# Designing an antibody Fv against a PNKP phosphatase domain protein

Our target was the polynucleotide kinase PNKP phosphatase domain-containing protein from Enterobacterales.

Target sequence: MQKAIIFDLDGTLANIESRRAYLTNNPKDWEGFFQGIIHDKPNQPVITLYKIIANDKDHKMIIVSGRPDKYKNESIAWLKKHGISYDFLYMRKHGDRRADYLIKREILNGIIAEGIEVTLTIDDRNSVVQMWREHGITCLQCADGDF

Starting Fv, with VH and VL each numbered sequentially: VH: DVQLQESGPSLVKPSQTLSLTCSVTGDIETDHAWSWIRKFPGNRLEYMGFVNKEGSTDYNPSLKSRISITRDTSKNQYYLDLNSVTTEDTATYYCANLDGAYWGQGTLVTVSA VL: DIVLTQSPATLSVTPGNSVSLSCRASQSVYKNLHWYQQKSHESPRLLIKYTDELDSGIPSRFSGSGSGTDFTLSINSVETEDFGMYFCQQLLKFPRTFGGGTKLEIK

Every structure and outcome you will meet here was computed, and nothing was measured.

## The VL loops and VH CDR-H1 and CDR-H2

We began with VL L92->K in CDR-L3, where the leucine only grazed target H135. Once this swap was introduced, the predicted interaction strengthened, and the variant became the baseline. The lysine lay against target G136 and hydrogen-bonded to its backbone. Its length and polar tip probably let it use an exposed carbonyl that leucine could not.

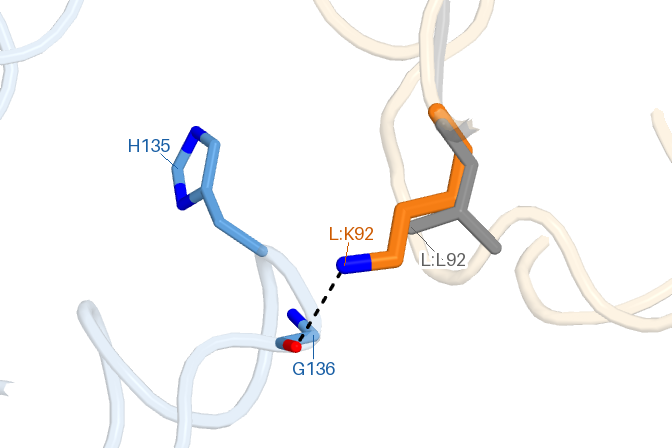
VL L92->K beside target H135 and G136, with the old side chain gray, the new one orange and target residues blue. Only one of the repeated predictions is pictured each time, with dashes for its possible hydrogen bonds; the discussion ignores those that don't recur across predictions.

Next came VH F50->Y in CDR-H2, whose phenylalanine rested on target M1 and G115. Here's what the swap did: it lowered predicted affinity, so phenylalanine stayed. Tyrosine kept M1 but lost G115, although VL D52 gained a salt bridge to target R105. The added hydroxyl may have suited this nonpolar patch poorly.

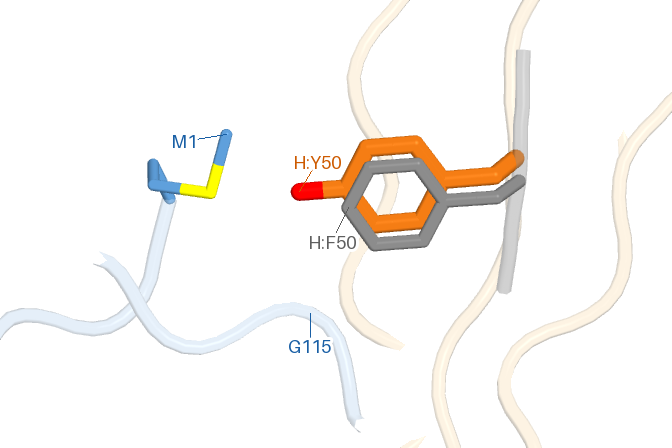
VH F50->Y with target M1 and G115.

The third trial was VH D31->N/VL E53->Q. The aspartate touched target E114, while the glutamate lay against target R105, formed a salt bridge with it and hydrogen-bonded to target N109. The pair appeared to improve modelled binding and was carried forward.

VH N31 had no lasting contact, and VL Q53 kept both partners without the salt bridge. VH N52 and S56 also picked up target Q2. Removing an acid beside E114 plausibly eased repulsion, but we cannot credit either swap alone.

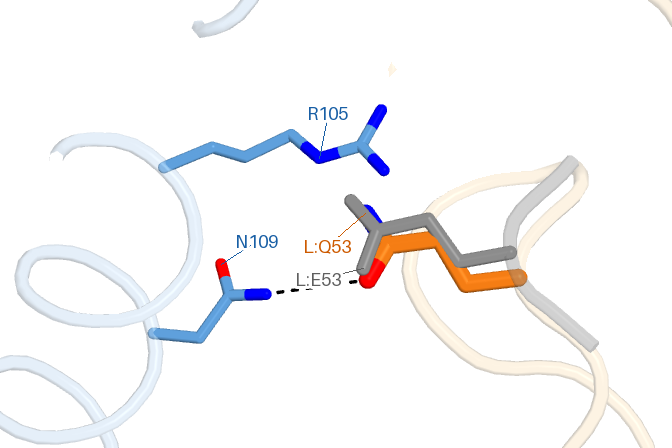
VL E53->Q with target R105 and N109.

Then we had VH S56->D/VL Y50->R. The serine touched target Q2, and the tyrosine spanned target N109, I112 and H135. Once these were introduced, the computed interaction weakened sharply, and the baseline stood.

The arginine hydrogen-bonded to N109 and kept I112 but left H135. The aspartate hardly reached Q2, and VH N52 and E54 lost their hydrogen bonds to it. Losing the broad ring, adding an acid to an already acidic loop, or both may have been responsible.

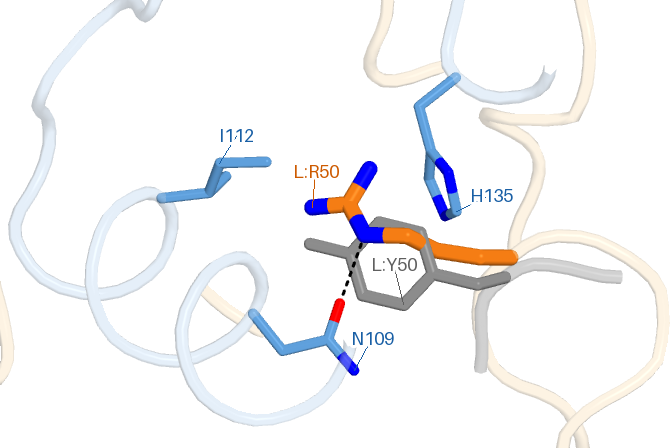
VL Y50->R among target N109, I112 and H135.

What about VH S56->V alone, replacing that same serine against target Q2? Here's what it did: it left predicted affinity about unchanged, and it was not adopted. Valine merely brushed Q2, suggesting that the serine's packing contributed little in this baseline.

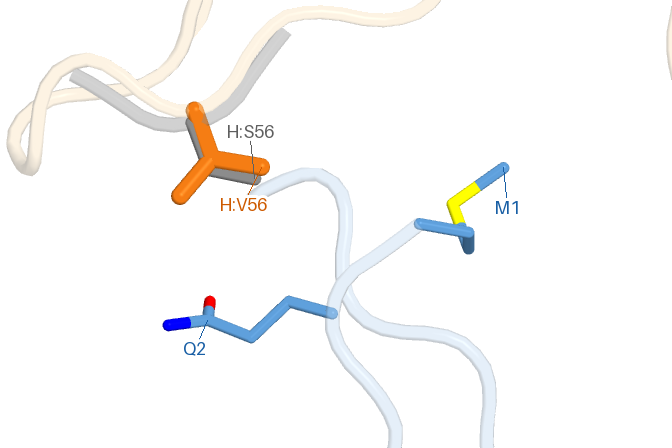
VH S56->V near target M1 and Q2.

## Around the target's N-terminus and the R105–E114 helix

The sixth trial combined VH F50->V/VL Q53->R. The phenylalanine covered target M1 and G115, while the glutamine touched target R105 and hydrogen-bonded to target N109. The pair appeared to impair predicted binding severely and was dropped.

No reliable bound arrangement emerged, so contacts cannot explain this. Valine might have left a gap, and arginine might have been repelled by R105.

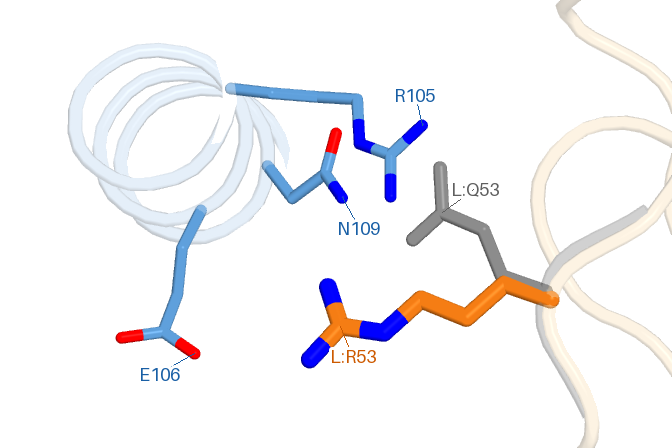
VL Q53->R, overlaid on the earlier design's pose, with target R105, E106 and N109.

Both CDR3 loops changed in VH L98->E/VL F94->M. The leucine had touched target A113, and the phenylalanine target M1. Once these swaps were in, the modelled interaction became far weaker, and neither was kept. The Fv could not be placed with confidence. One possible cost was putting a charge against a nonpolar alanine, next to acidic target E114, though the lost ring could also have mattered.

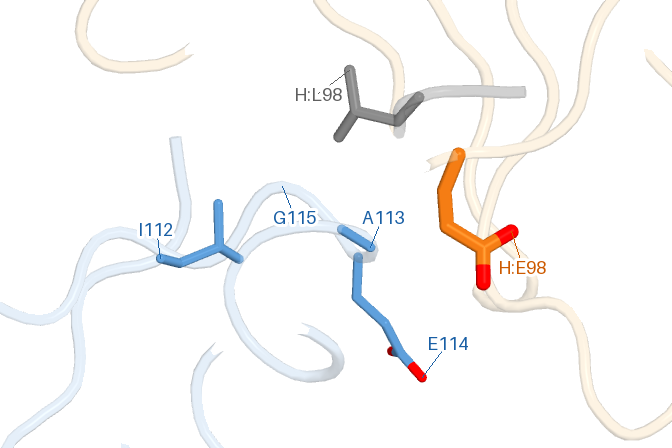
VH L98->E with target I112, A113, E114 and G115.

Back in CDR-H2, the next trial was VH F50->Y/VH D58->R. Both original residues touched target M1, and the phenylalanine also met target G115. Here's what the pair did: it greatly lowered predicted affinity, leaving the baseline in place. The docking was too uncertain to read. Tyrosine alone had hurt an earlier baseline, so the long, charged arginine may have compounded that problem.

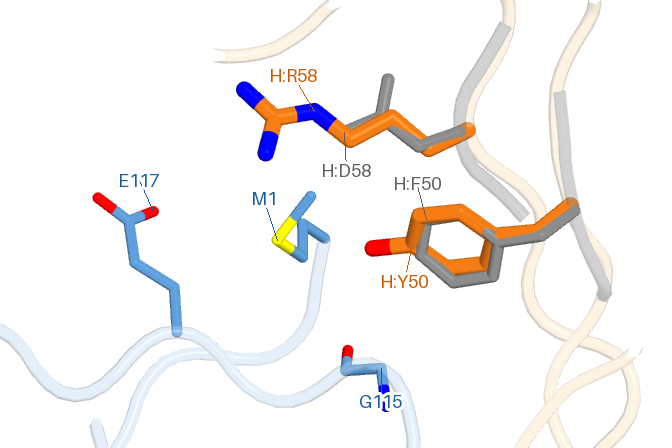
VH F50->Y/VH D58->R, overlaid on the earlier design's pose, with target M1, G115 and E117.

VH L98->Y then put a ring where leucine had met target A113. This appeared to impair computed binding, so leucine remained. Tyrosine actually reached further, touching target I112, A113 and G115, but VH N52 and S56 let go of target Q2. Its bulk may have shifted the Fv, buying local contact at the expense of CDR-H2.

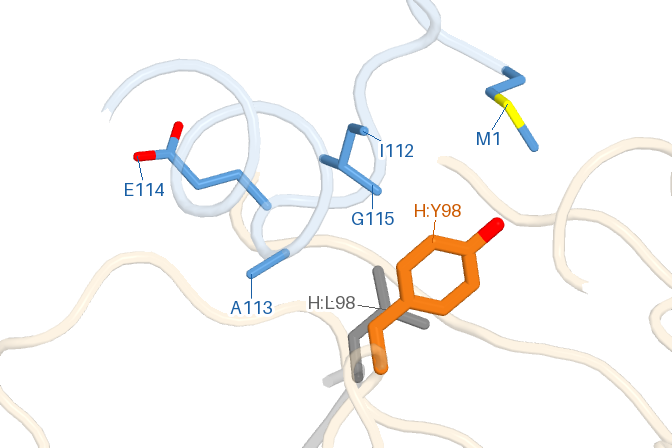
VH L98->Y with target M1, I112, A113, E114 and G115.

The tenth trial was VH S56->D/VH D58->Y, at residues touching target Q2 and M1, respectively. Once both were introduced, the predicted interaction weakened greatly, and they were set aside.

The tyrosine kept M1 and hydrogen-bonded to the Q2 backbone, but the new aspartate found no stable partner. VH N52 and E54 lost their bonds to Q2, and VL K92 lost its packing against target G136. Both trials containing VH D56 broke those same Q2 bonds, which casts suspicion on it, although it was never tested alone.

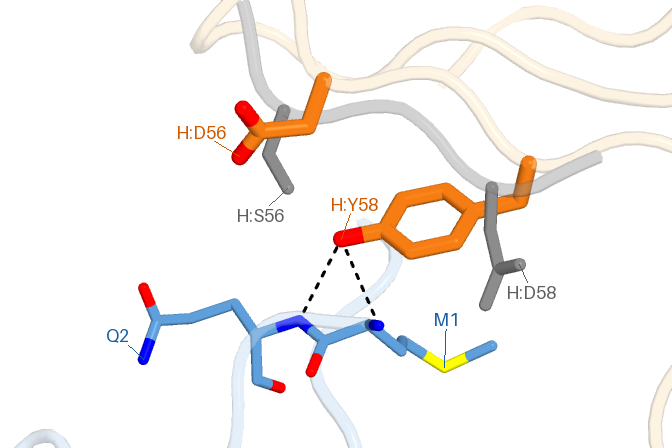
VH S56->D/VH D58->Y with target M1 and Q2.

Next was VH E29->D/VL F94->Y. The glutamate had no consistent target contact, and the phenylalanine lay against target M1. Here's what these swaps did: they raised predicted affinity, giving us a new baseline.

VH D29 stayed out of steady contact, and VL Y94 still met M1. The gains appeared elsewhere, as VH N52 and S56 hydrogen-bonded to the backbones of target E114 and Q2, respectively. The Fv may have settled differently, but the local contacts do not tell us why, or which swap mattered.

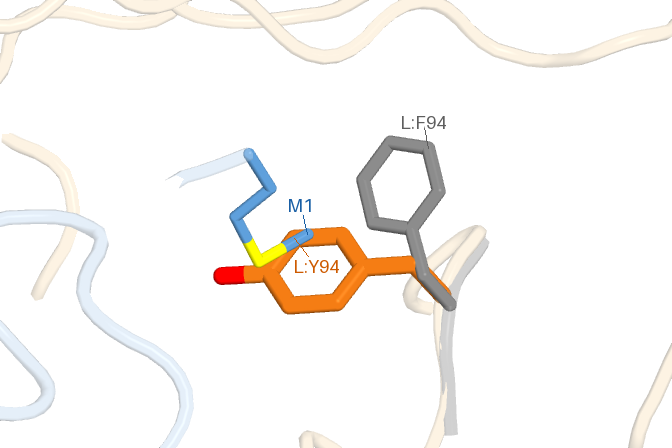
VL F94->Y against target M1.

## Around target E134, H135 and G136

In VH T30->I/VL K31->L, the threonine had no regular target partner, while the lysine touched target E134 and shared a backbone-to-backbone hydrogen bond with it. The pair appeared to have essentially no effect on modelled binding and was not carried forward. Leucine touched target E134 and H135 without that bond, and VL Y50 lost H135. The gains and losses may have cancelled.

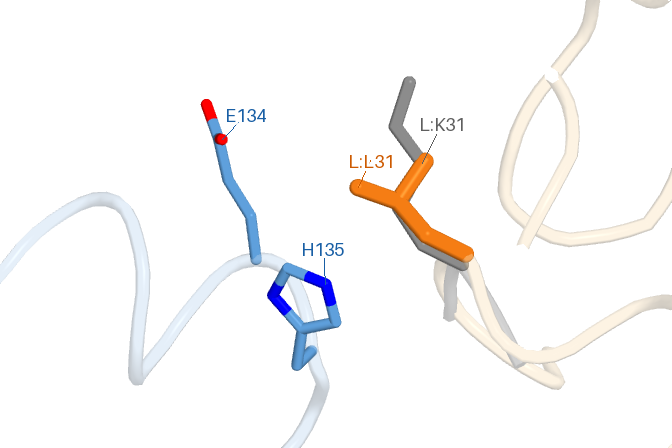
VL K31->L with target E134 and H135.

Next door in CDR-L1, VL Y30->N replaced a ring lying over target H135 and G136. Once it was introduced, the predicted interaction weakened, so tyrosine stayed. Asparagine still touched both residues, but VL K92 lost its hydrogen bond and packing with G136. The ring may therefore have helped position that lysine.

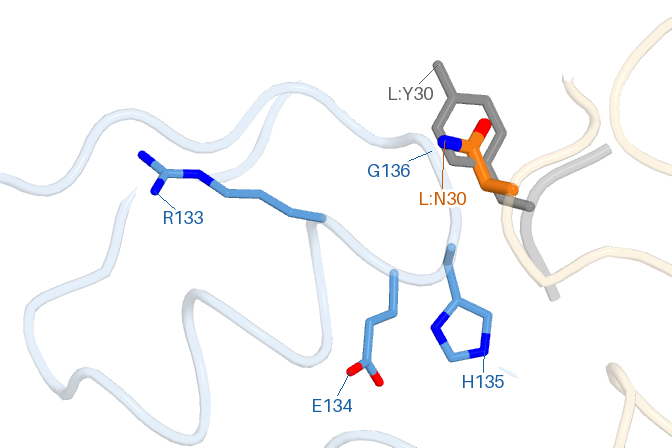
VL Y30->N with target R133, E134, H135 and G136.

VL Y30->F/VL Y50->L changed that same tyrosine over target H135 and G136, along with the one spanning target N109, I112 and H135. Here's what the pair did: it lowered predicted affinity substantially, and the baseline held.

Phenylalanine preserved its position's contacts, whereas leucine kept only H135. VL D52 gained a salt bridge to target R105, but VH N52 and S56 lost their hydrogen bonds to the target. The missing ring at VL 50 seemed the likelier cause, though neither swap was isolated.

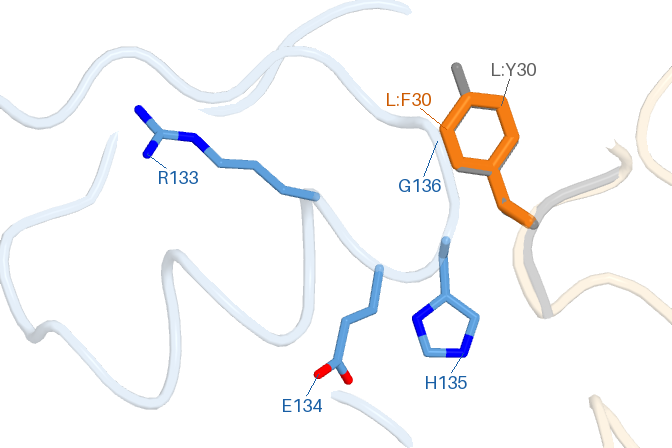
VL Y30->F with target R133, E134, H135 and G136.

## The whole interface

The best design came from the eleventh trial and was predicted to bind far better than the start. It carried VH E29->D/VH D31->N/VL E53->Q/VL L92->K/VL F94->Y.

Final sequence: VH: DVQLQESGPSLVKPSQTLSLTCSVTGDIDTNHAWSWIRKFPGNRLEYMGFVNKEGSTDYNPSLKSRISITRDTSKNQYYLDLNSVTTEDTATYYCANLDGAYWGQGTLVTVSA VL: DIVLTQSPATLSVTPGNSVSLSCRASQSVYKNLHWYQQKSHESPRLLIKYTDQLDSGIPSRFSGSGSGTDFTLSINSVETEDFGMYFCQQLKKYPRTFGGGTKLEIK

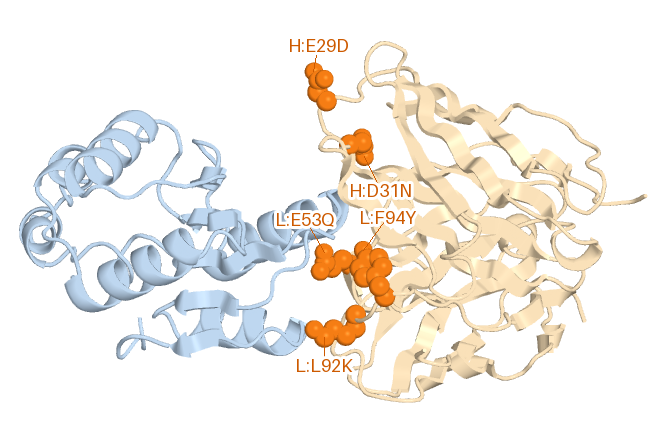
The final complex, with the target pale blue, the binder pale orange and side chains that differ from the start as orange spheres.

So what did this target want? The predictions favored aromatic rings on its exposed patches: VH F50 and VL Y94 at target M1, VL Y50 across target N109, I112 and H135, and VL Y30 over target H135 and G136.

Around those rings, they favored hydrogen-bonding side chains. VH N52, E54 and S56 held target Q2, with VH E54 also forming a salt bridge to target K60. VL N32 and K92 reached the backbone of target H135 and G136. Neutral amides at VH 31 and VL 53 were preferred, as a pair, to acids.

The predictions argued against tyrosine at VH 50 or VH 98 and asparagine at VL 30. Less certainly, since these came in pairs, they disfavored acids at VH 56 or VH 98, arginine at VL 53, bulky residues at VH 58 and removing the ring at VL 50. Above all, they favored preserving the CDR-H2 hydrogen bonds to target Q2 over adding a contact somewhere else.